A minibinder for a Saprospirales transcription elongation factor

A methionine sits among glutamates on a helical face of the target, a transcription elongation factor from Saprospirales bacterium. The binder has 64 residues. Every structure and every change in binding here is computed, not measured.

Target sequence: MKRNPKKEIFDACVKRQEELIDNFTNEIETVEKEMNDRDNMPSQTDHNPAAEQLAMYNELKKELEFLKYEMRVLEELDIEKEYTEVAPGAVVVTDKRTFFVCVSIEEVGISGDKKVFGLSTEAPIYASMKGKKKGEDFQFRSYHYKVLDVY

Starting binder: VSRRAMELLVPAFIRRAQFYGGLDLEEVRRLLIEFVRRVFGVEEPERIISLREEDGEIVFRIRN

A model of the two together, with the target as the first chain:
Amino acid sequence: MKRNPKKEIFDACVKRQEELIDNFTNEIETVEKEMNDRDNMPSQTDHNPAAEQLAMYNELKKELEFLKYEMRVLEELDIEKEYTEVAPGAVVVTDKRTFFVCVSIEEVGISGDKKVFGLSTEAPIYASMKGKKKGEDFQFRSYHYKVLDVY
Amino acid sequence: VSRRAMELLVPAFIRRAQFYGGLDLEEVRRLLIEFVRRVFGVEEPERIISLREEDGEIVFRIRN
């Protein structure tokens, strides 16, 4: 079985999170400018759009702060450590998906046309795989997984 | 309605719902619809957002 280096997986995850942080930052700036423009003009709005815009802005800000927290969790991982059982910082190869136990990150591409998912220890599926070793099984809801490798 | 903000906040909402109790697909769908209606003013969010579960992950799509 060919392993992708953990650093490659880590770097792909960091890049994805940096893109999200940039996207949220840019959208927040756009909304702030729109809110400033609204305040500087007589309002002709109906349907209470100012309340909706403020709600959207607050949600964006909350998520950006969470993404920054997640980036700190990533940066604190010891990616040089190798694991024999599923734990924070481990790469878990299954017959279905490959997980990197760090923070929740949607599918990222890595070399060899392979895909990896960031997995938070707070995700429900993690409780089912925690402590599992190569060659063991776990089940989450209606799905059965075979652990093919842990590193 | 800001489509860009929705494309950023919908997946974020789904991830947070998983953190707070491992809500199943139907619970996440219900809460997501309410969230989108409240934050974006969308009258029928269920017509533009679909969710499904694949290999223990919630997958979403935002339609036109």
């Amino acid at each position: 079985m060919k392993r992708n280096p953990k650093k490659e997986i880590f770097d792909a995850c960091v890049k994805r999170q940096e893109e999200l942080i940039d996207n949220f930052t840019n959208e927040i700036e756009t909304v702030e400018k729109e809110m400033n423009d609204r305040d500087n003009m007589p309002s002709q709005t109906d349907h209470n759009p100012a309340a909706e815009q403020l709600a959207m802005y607050n949600e964006l800000k909350k998520e950006l702060e969470f993404l920054k927290y997640e980036m700190r969790v990533l940066e604190e991982l010891d990616i040089e450590k190798e694991y024999t059982e599923v734990a924070p910082g481990a790469v878990v190869v299954t017959d279905k998906r490959t997980f990197f136990v760090c923070v929740s990150i949607e599918e990222v591409g890595i070399s060899g046309d392979k895909k990896v998912f960031g997995l938070s220890t707070e995700a429900p599926i993690y409780a089912s795989m925690k402590g599992k070793k190569k060659g063991e099984d776990f089940q989450f809801r209606s799905y059965h997984y075979k652990v093919l490798d842990v590193y | 309605v800001s489509r860009r903000a929705m494309e950023l906040l919908v997946p974020a909402f789904i991830r947070r719902a998983q953190f707070y109790g491992g809500l199943d697909l139907e619970e996440v769908r219900r809460l997501l619809i309410e969230f989108v209606r409240r934050v974006f003013g969308v009258e029928e969010p269920e017509r533009i957002i679909s969710l499904r579960e694949e290999d223990g992950e919630i997958v979403f799509r935002i339609r036109n």

That methionine is M56. The binder's first helix lies across it and the target's F24, E27, L60 and E63, while the second helix meets M56 and E59. Replacements are always in the binder, and each candidate is built on and compared with the incumbent, the best design so far.

1. What is the predicted effect of A12E, E54D and E57K? Binder A12, in the first helix, rests against target E63. On the strands, E54 grazes target R97, while E57 pairs with R97 and touches F117. Neutral. E12 reaches target F24 but brings like charge near E63, and K57 switches to a salt bridge with target E106. Gains and costs may cancel.

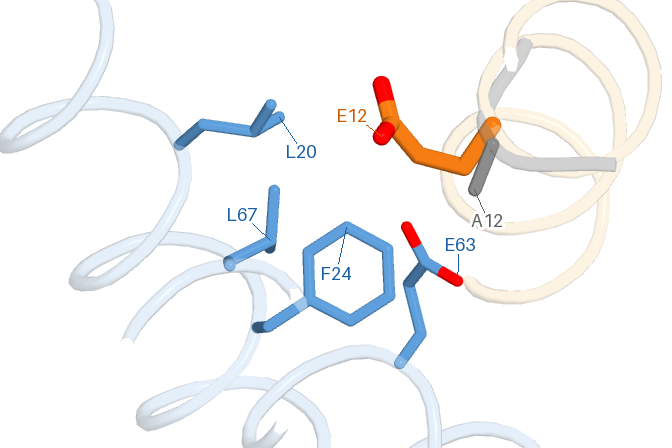
A12E near target F24 and E63, with the old side chain gray, the new one orange and target residues blue. The close-ups each come from a single predicted structure, whose polar contacts are dashed; the discussion ignores those that don't recur across predictions.

2. If you tried L8Y, R15F and F19I, all in the first helix, what would you anticipate? L8 lies against target N23, F24 and E27, R15 forms salt bridges with target E63 and E70, and F19 touches target S104. A large predicted decline. Y8 keeps the same partners, F15 lies along the target's S104 to E106, and I19 meets target A123. Losing the arginine's charge pairs is a plausible cause, though it is not isolated.

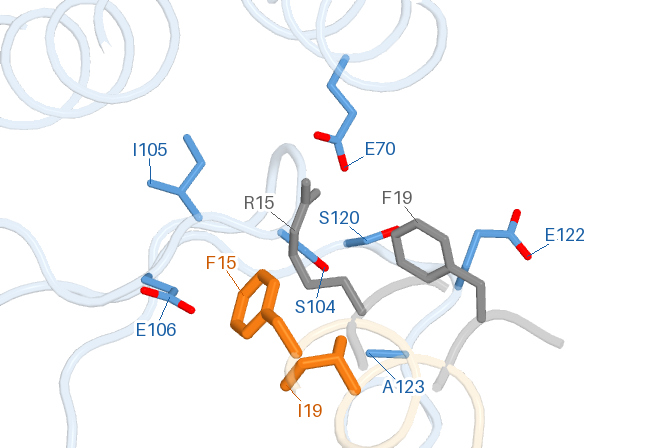
R15F and F19I with target E70, S104, E106 and A123.

3. After L23M and E57D, how well does the binder bind? Its loop residue L23 makes a backbone hydrogen bond to target R141, and E57 pairs with target R97. About as well as before, by prediction. Both interactions survive, presumably because the backbone and the charge are unchanged, although D57 no longer reaches target F117.

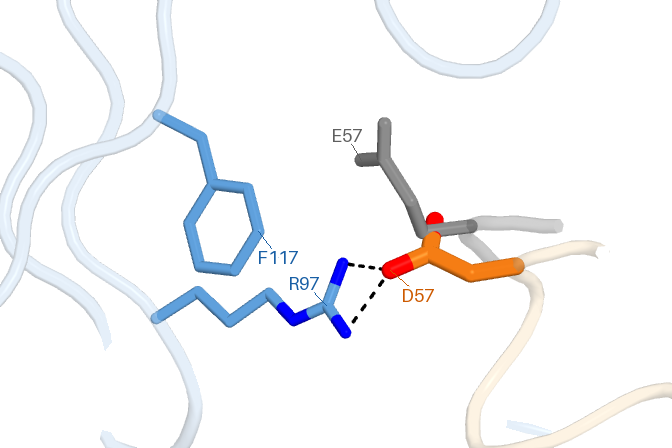
E57D beside target R97 and F117.

4. Is the effect of L9Y, R38N and F40Y on affinity positive, negative or null? L9 sits against target E59 and L60. In the second helix, R38 grazes target E52 and E59, and F40 covers target M56. Strongly negative, as modelled. The binder can no longer be placed reliably, so its new contacts are unknown. The tyrosines may be too bulky or polar for these positions.

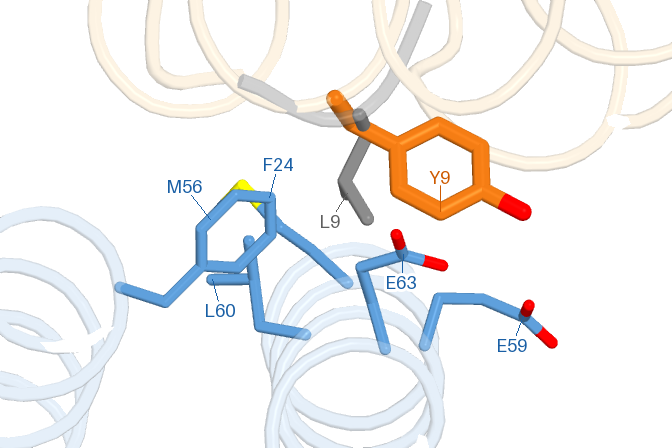
L9Y with target F24, E59 and L60.

5. Should R16K, F19W and G22N count as a gain of binding? R16 pairs with target E63 and leans on F66, F19 touches target S104, and the backbone of loop residue G22 bonds to target R141. No, predicted binding is neutral. K16 keeps both partners, W19 only brushes the target's loops, and N22 bonds to target R141 and touches P124. The larger ring appears to add little.

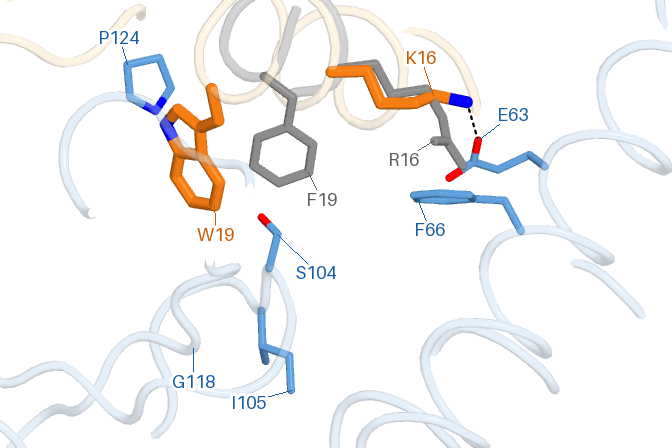
F19W and R16K near target E63, F66, S104 and P124, with the old binder laid onto the new pose.

6. What happens to binding when the binder carries A5H and L9F? In the first helix, A5 nestles against target E27 and M56, and L9 against target E59 and L60. It is predicted to deteriorate sharply. No trustworthy arrangement emerges, perhaps because two added rings hold the helix away from the target.

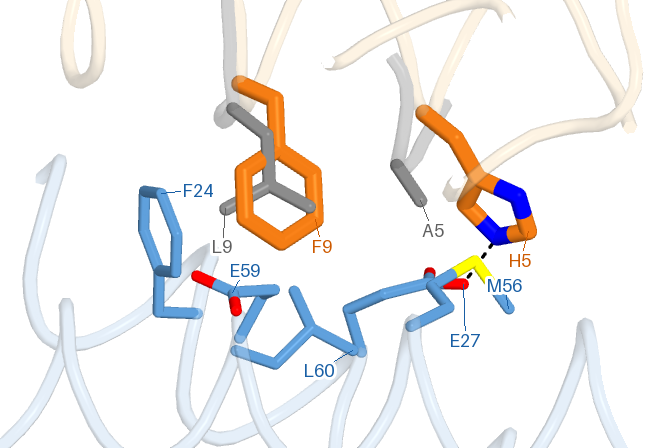
L9F and A5H with target E27, M56, E59 and L60.

7. What effect do S2N and F19G have? S2, just before the first helix, hydrogen-bonds to target E27 and touches M56, while F19 rests on target S104. Positive, by prediction, and this candidate becomes the incumbent. N2 keeps the serine's contacts, and G19 only skims the target. Binder R4 gains a salt bridge to target E34 as R15 loses its bridge to target E70. Removing the ring may let the helix settle, but neither replacement can be credited alone.

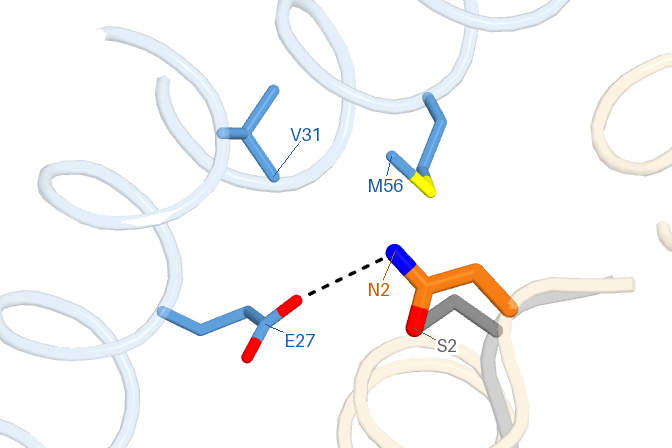
S2N beside target E27, V31 and M56.

8. What would you expect from R15H, F40M and G56V? R15 pairs with target E63 and touches S104, F40 covers target M56, and the binder's loop residue G56 grazes target R97 and Y143. A steep decline in modelled binding. H15 hydrogen-bonds to target S104 but gives up the salt bridge, and M40 has no lasting contact. V56 gains hydrophobic partners, including target F99 and F117, which apparently cannot make up for those losses.

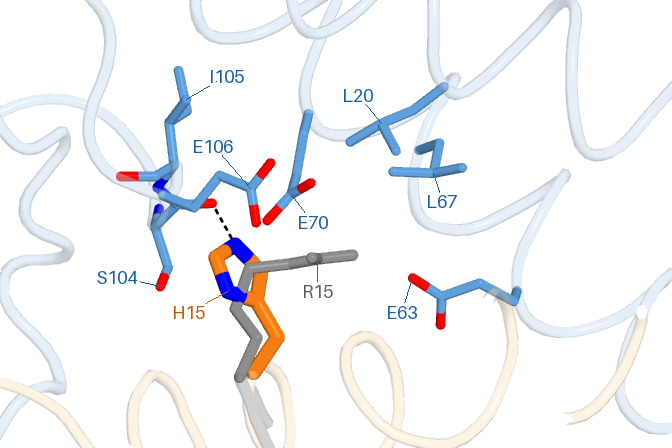
R15H with target E63, E70, S104 and E106.

9. How well does the binder hold on after L8V and E53L? L8 touches target N23, F24 and E27, while strand residue E53, which paired with target R141 at the start, now only grazes target Y143. Much less well, the model suggests. V8 loses N23, L53 makes no steady contact, and binder N2 and A5 lose interactions with target E27. The shorter, branched valine may unseat this end of the helix.

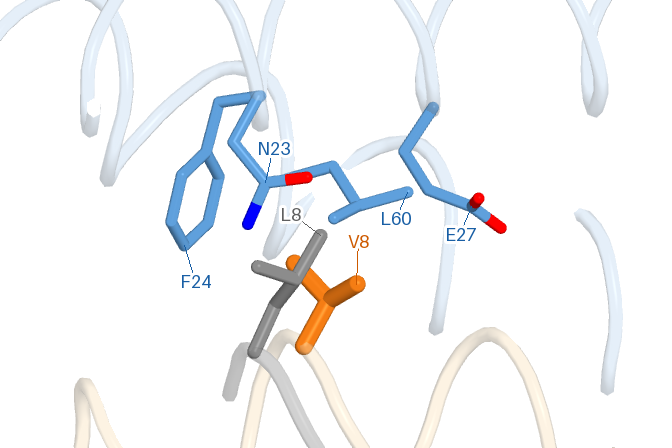
L8V beside target N23, F24 and E27.

10. Is the effect of L9F and E53D positive, negative or null? L9 meets target E59 and L60, and E53 lightly touches target Y143. Heavily negative, in the prediction. F9 adds contact with target F24, and D53 still grazes Y143, so the contacts do not explain the drop. Repeated declines with a ring at position 9 suggest crowding, though a cost from changing E53 cannot be excluded.

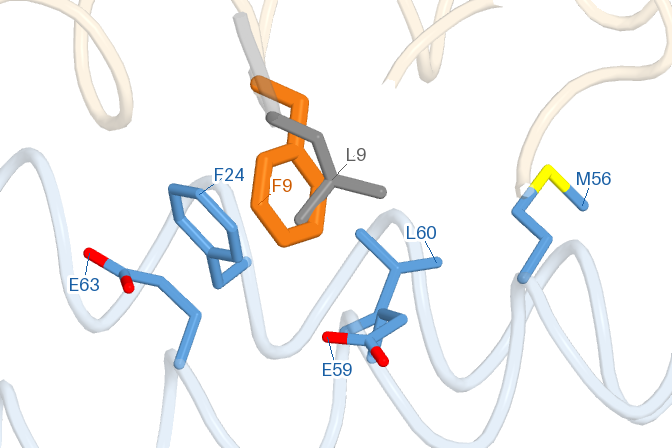
L9F with target F24, E59 and L60.

11. Do M6L, P11G and G21R make a gain-of-binding variant? All lie in the first helix, where M6 and P11 have no steady target contact and G21 grazes target P124. Yes, a gain is predicted, and the candidate becomes the incumbent. L6 stays clear of the target, G11 brushes target E106, R21 still grazes P124, and binder R4 loses its salt bridge. The contacts offer no explanation. Removing a mid-helix proline might relieve strain, or the arginine might suit this acidic target.

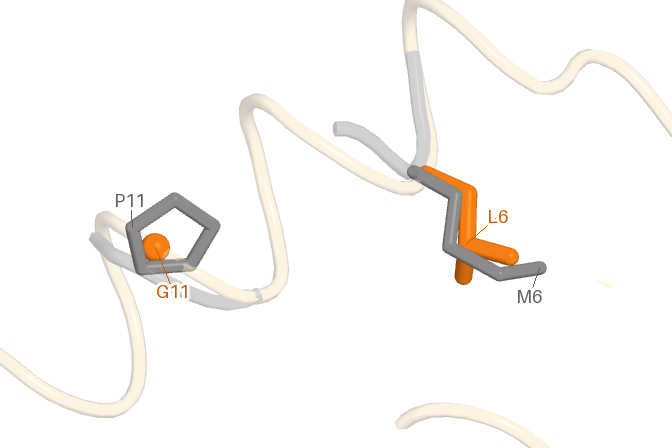
P11G and M6L, with no target residue close enough to draw.

12. What becomes of binding with L8Y, L9A and Y20F? The two leucines cover target N23, F24, E27, E59 and L60. Y20, late in the first helix, lies against target F66, S104, S120 and E122, hydrogen-bonding to E70 and the S104 backbone. Predicted binding deteriorates severely. No dependable placement is found. Reshaping the leucine pair and removing the tyrosine's hydroxyl could each contribute.

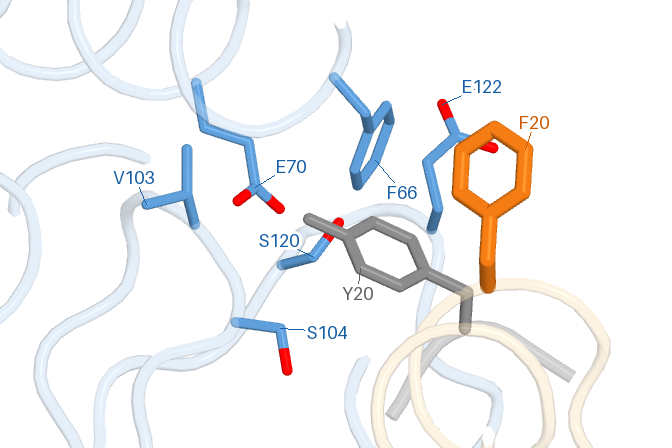
Y20F with target F66, E70 and S104.

13. What is the expected effect of L9M and R16E? L9 touches target E59 and L60, and R16 pairs with target E63 beside F66. Neutral. M9 extends to target F24 and E63, probably fitting because it is flexible. E16 keeps contact with F66 but puts like charge near E63. Either that salt bridge matters little or the methionine offsets its loss.

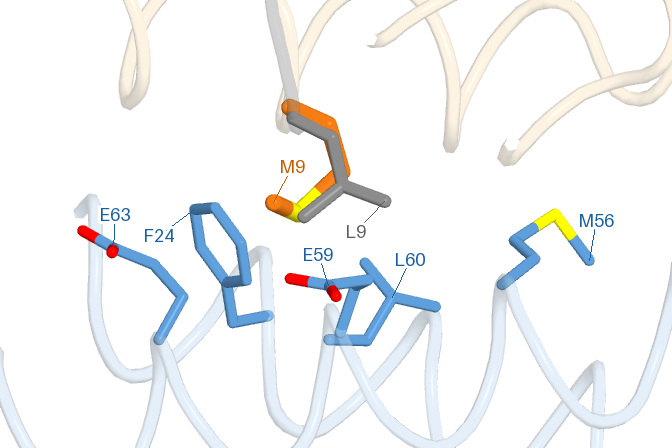
L9M with target F24, E59, L60 and E63.

14. If you made D24E and F40Y, what would you anticipate? The binder's loop residue D24 grazes target R141, and F40 covers target M56. A decline in predicted binding. E24 gains a salt bridge with R141 and Y40 still touches M56, but binder V39 loses M56 and binder E57 loses target R97. The added hydroxyl may disturb the second helix's hydrophobic fit.

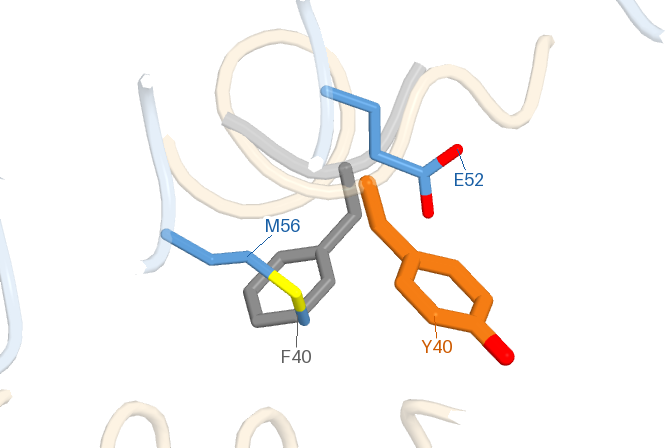
F40Y beside target E52 and M56.

15. How well does the binder bind after R21I and E27K? R21 grazes target P124, and the binder's own E27, in the second helix, grazes target R141. Less well, by prediction. I21 still brushes P124, while K27 has no steady contact. Such faint contacts explain little, though lysine could be unwelcome near R141.

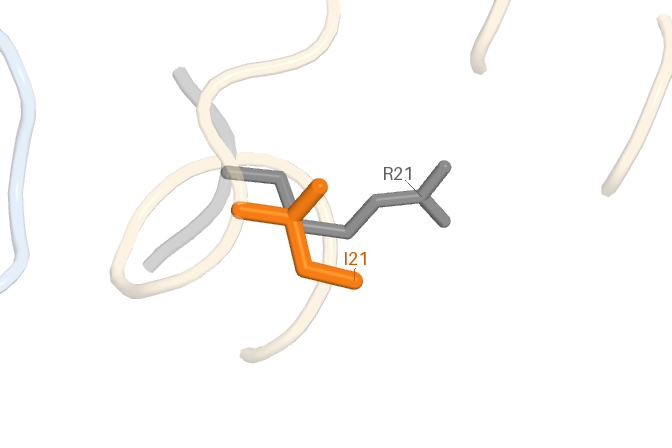
R21I, with no target residue near enough to show.

16. Is the effect of R4T and E57A positive, negative or null? R4, early in the first helix, touches target E27, and E57 pairs with target R97 and touches F117. Null, as computed. T4 keeps its contact, while A57 merely grazes R97. With lysine and aspartate also tolerated at position 57, this salt bridge looks dispensable.

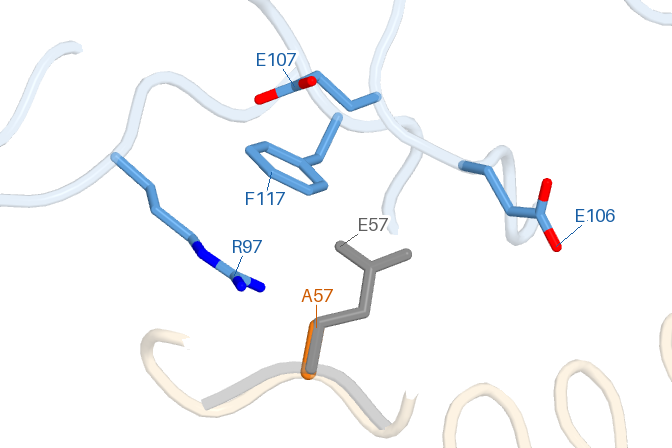
E57A near target R97 and F117.

17. Should A5L and E43R be considered a gain of binding? A5 sits against target E27 and M56, and the binder's loop residue E43 has no steady contact. No, the candidate is predicted to lose binding. L5 additionally reaches target L60 and R43 stays unengaged, but binder N2 and R4 lose their hold on the target. The larger side chain probably lifts the start of the helix.

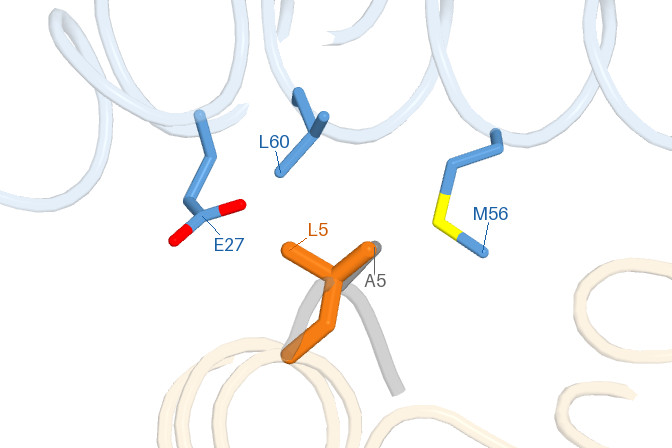
A5L with target E27, M56 and L60.

The best design overall is candidate 11, which carries S2N, M6L, P11G, F19G and G21R. It is predicted to bind far better than the starting binder, with a confidently modelled interface.

Final binder: VNRRALELLVGAFIRRAQGYRGLDLEEVRRLLIEFVRRVFGVEEPERIISLREEDGEIVFRIRN

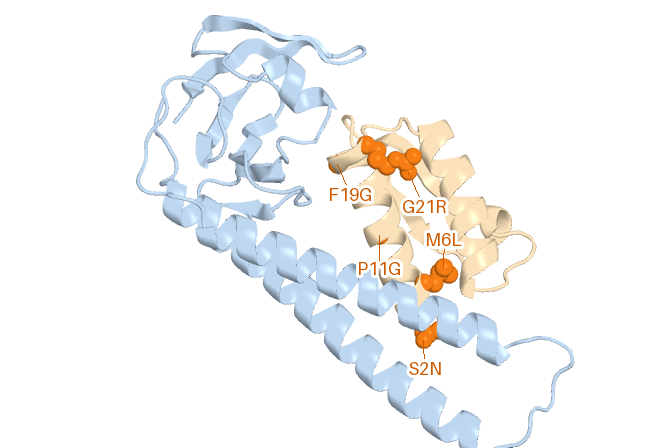
The final complex, with the target pale blue, the binder pale orange and side chains that differ from the start as orange spheres.

Because replacements came in groups, lessons about single positions remain inferences. The predictions favor a close-fitting first helix, with small A5 against target E27 and M56, leucine at position 8 against target F24, and leucine or methionine at position 9 against target L60. They also favor keeping binder F40 over target M56, R15 paired with target E63, and Y20 bonded to target E70 and S104. Binder positions 4, 16 and 57 appear tolerant, and position 19 needs no side chain. What they disfavor is bulk at position 5, aromatic rings at 8 and 9, and trading away R15 or F40 for extra contacts elsewhere.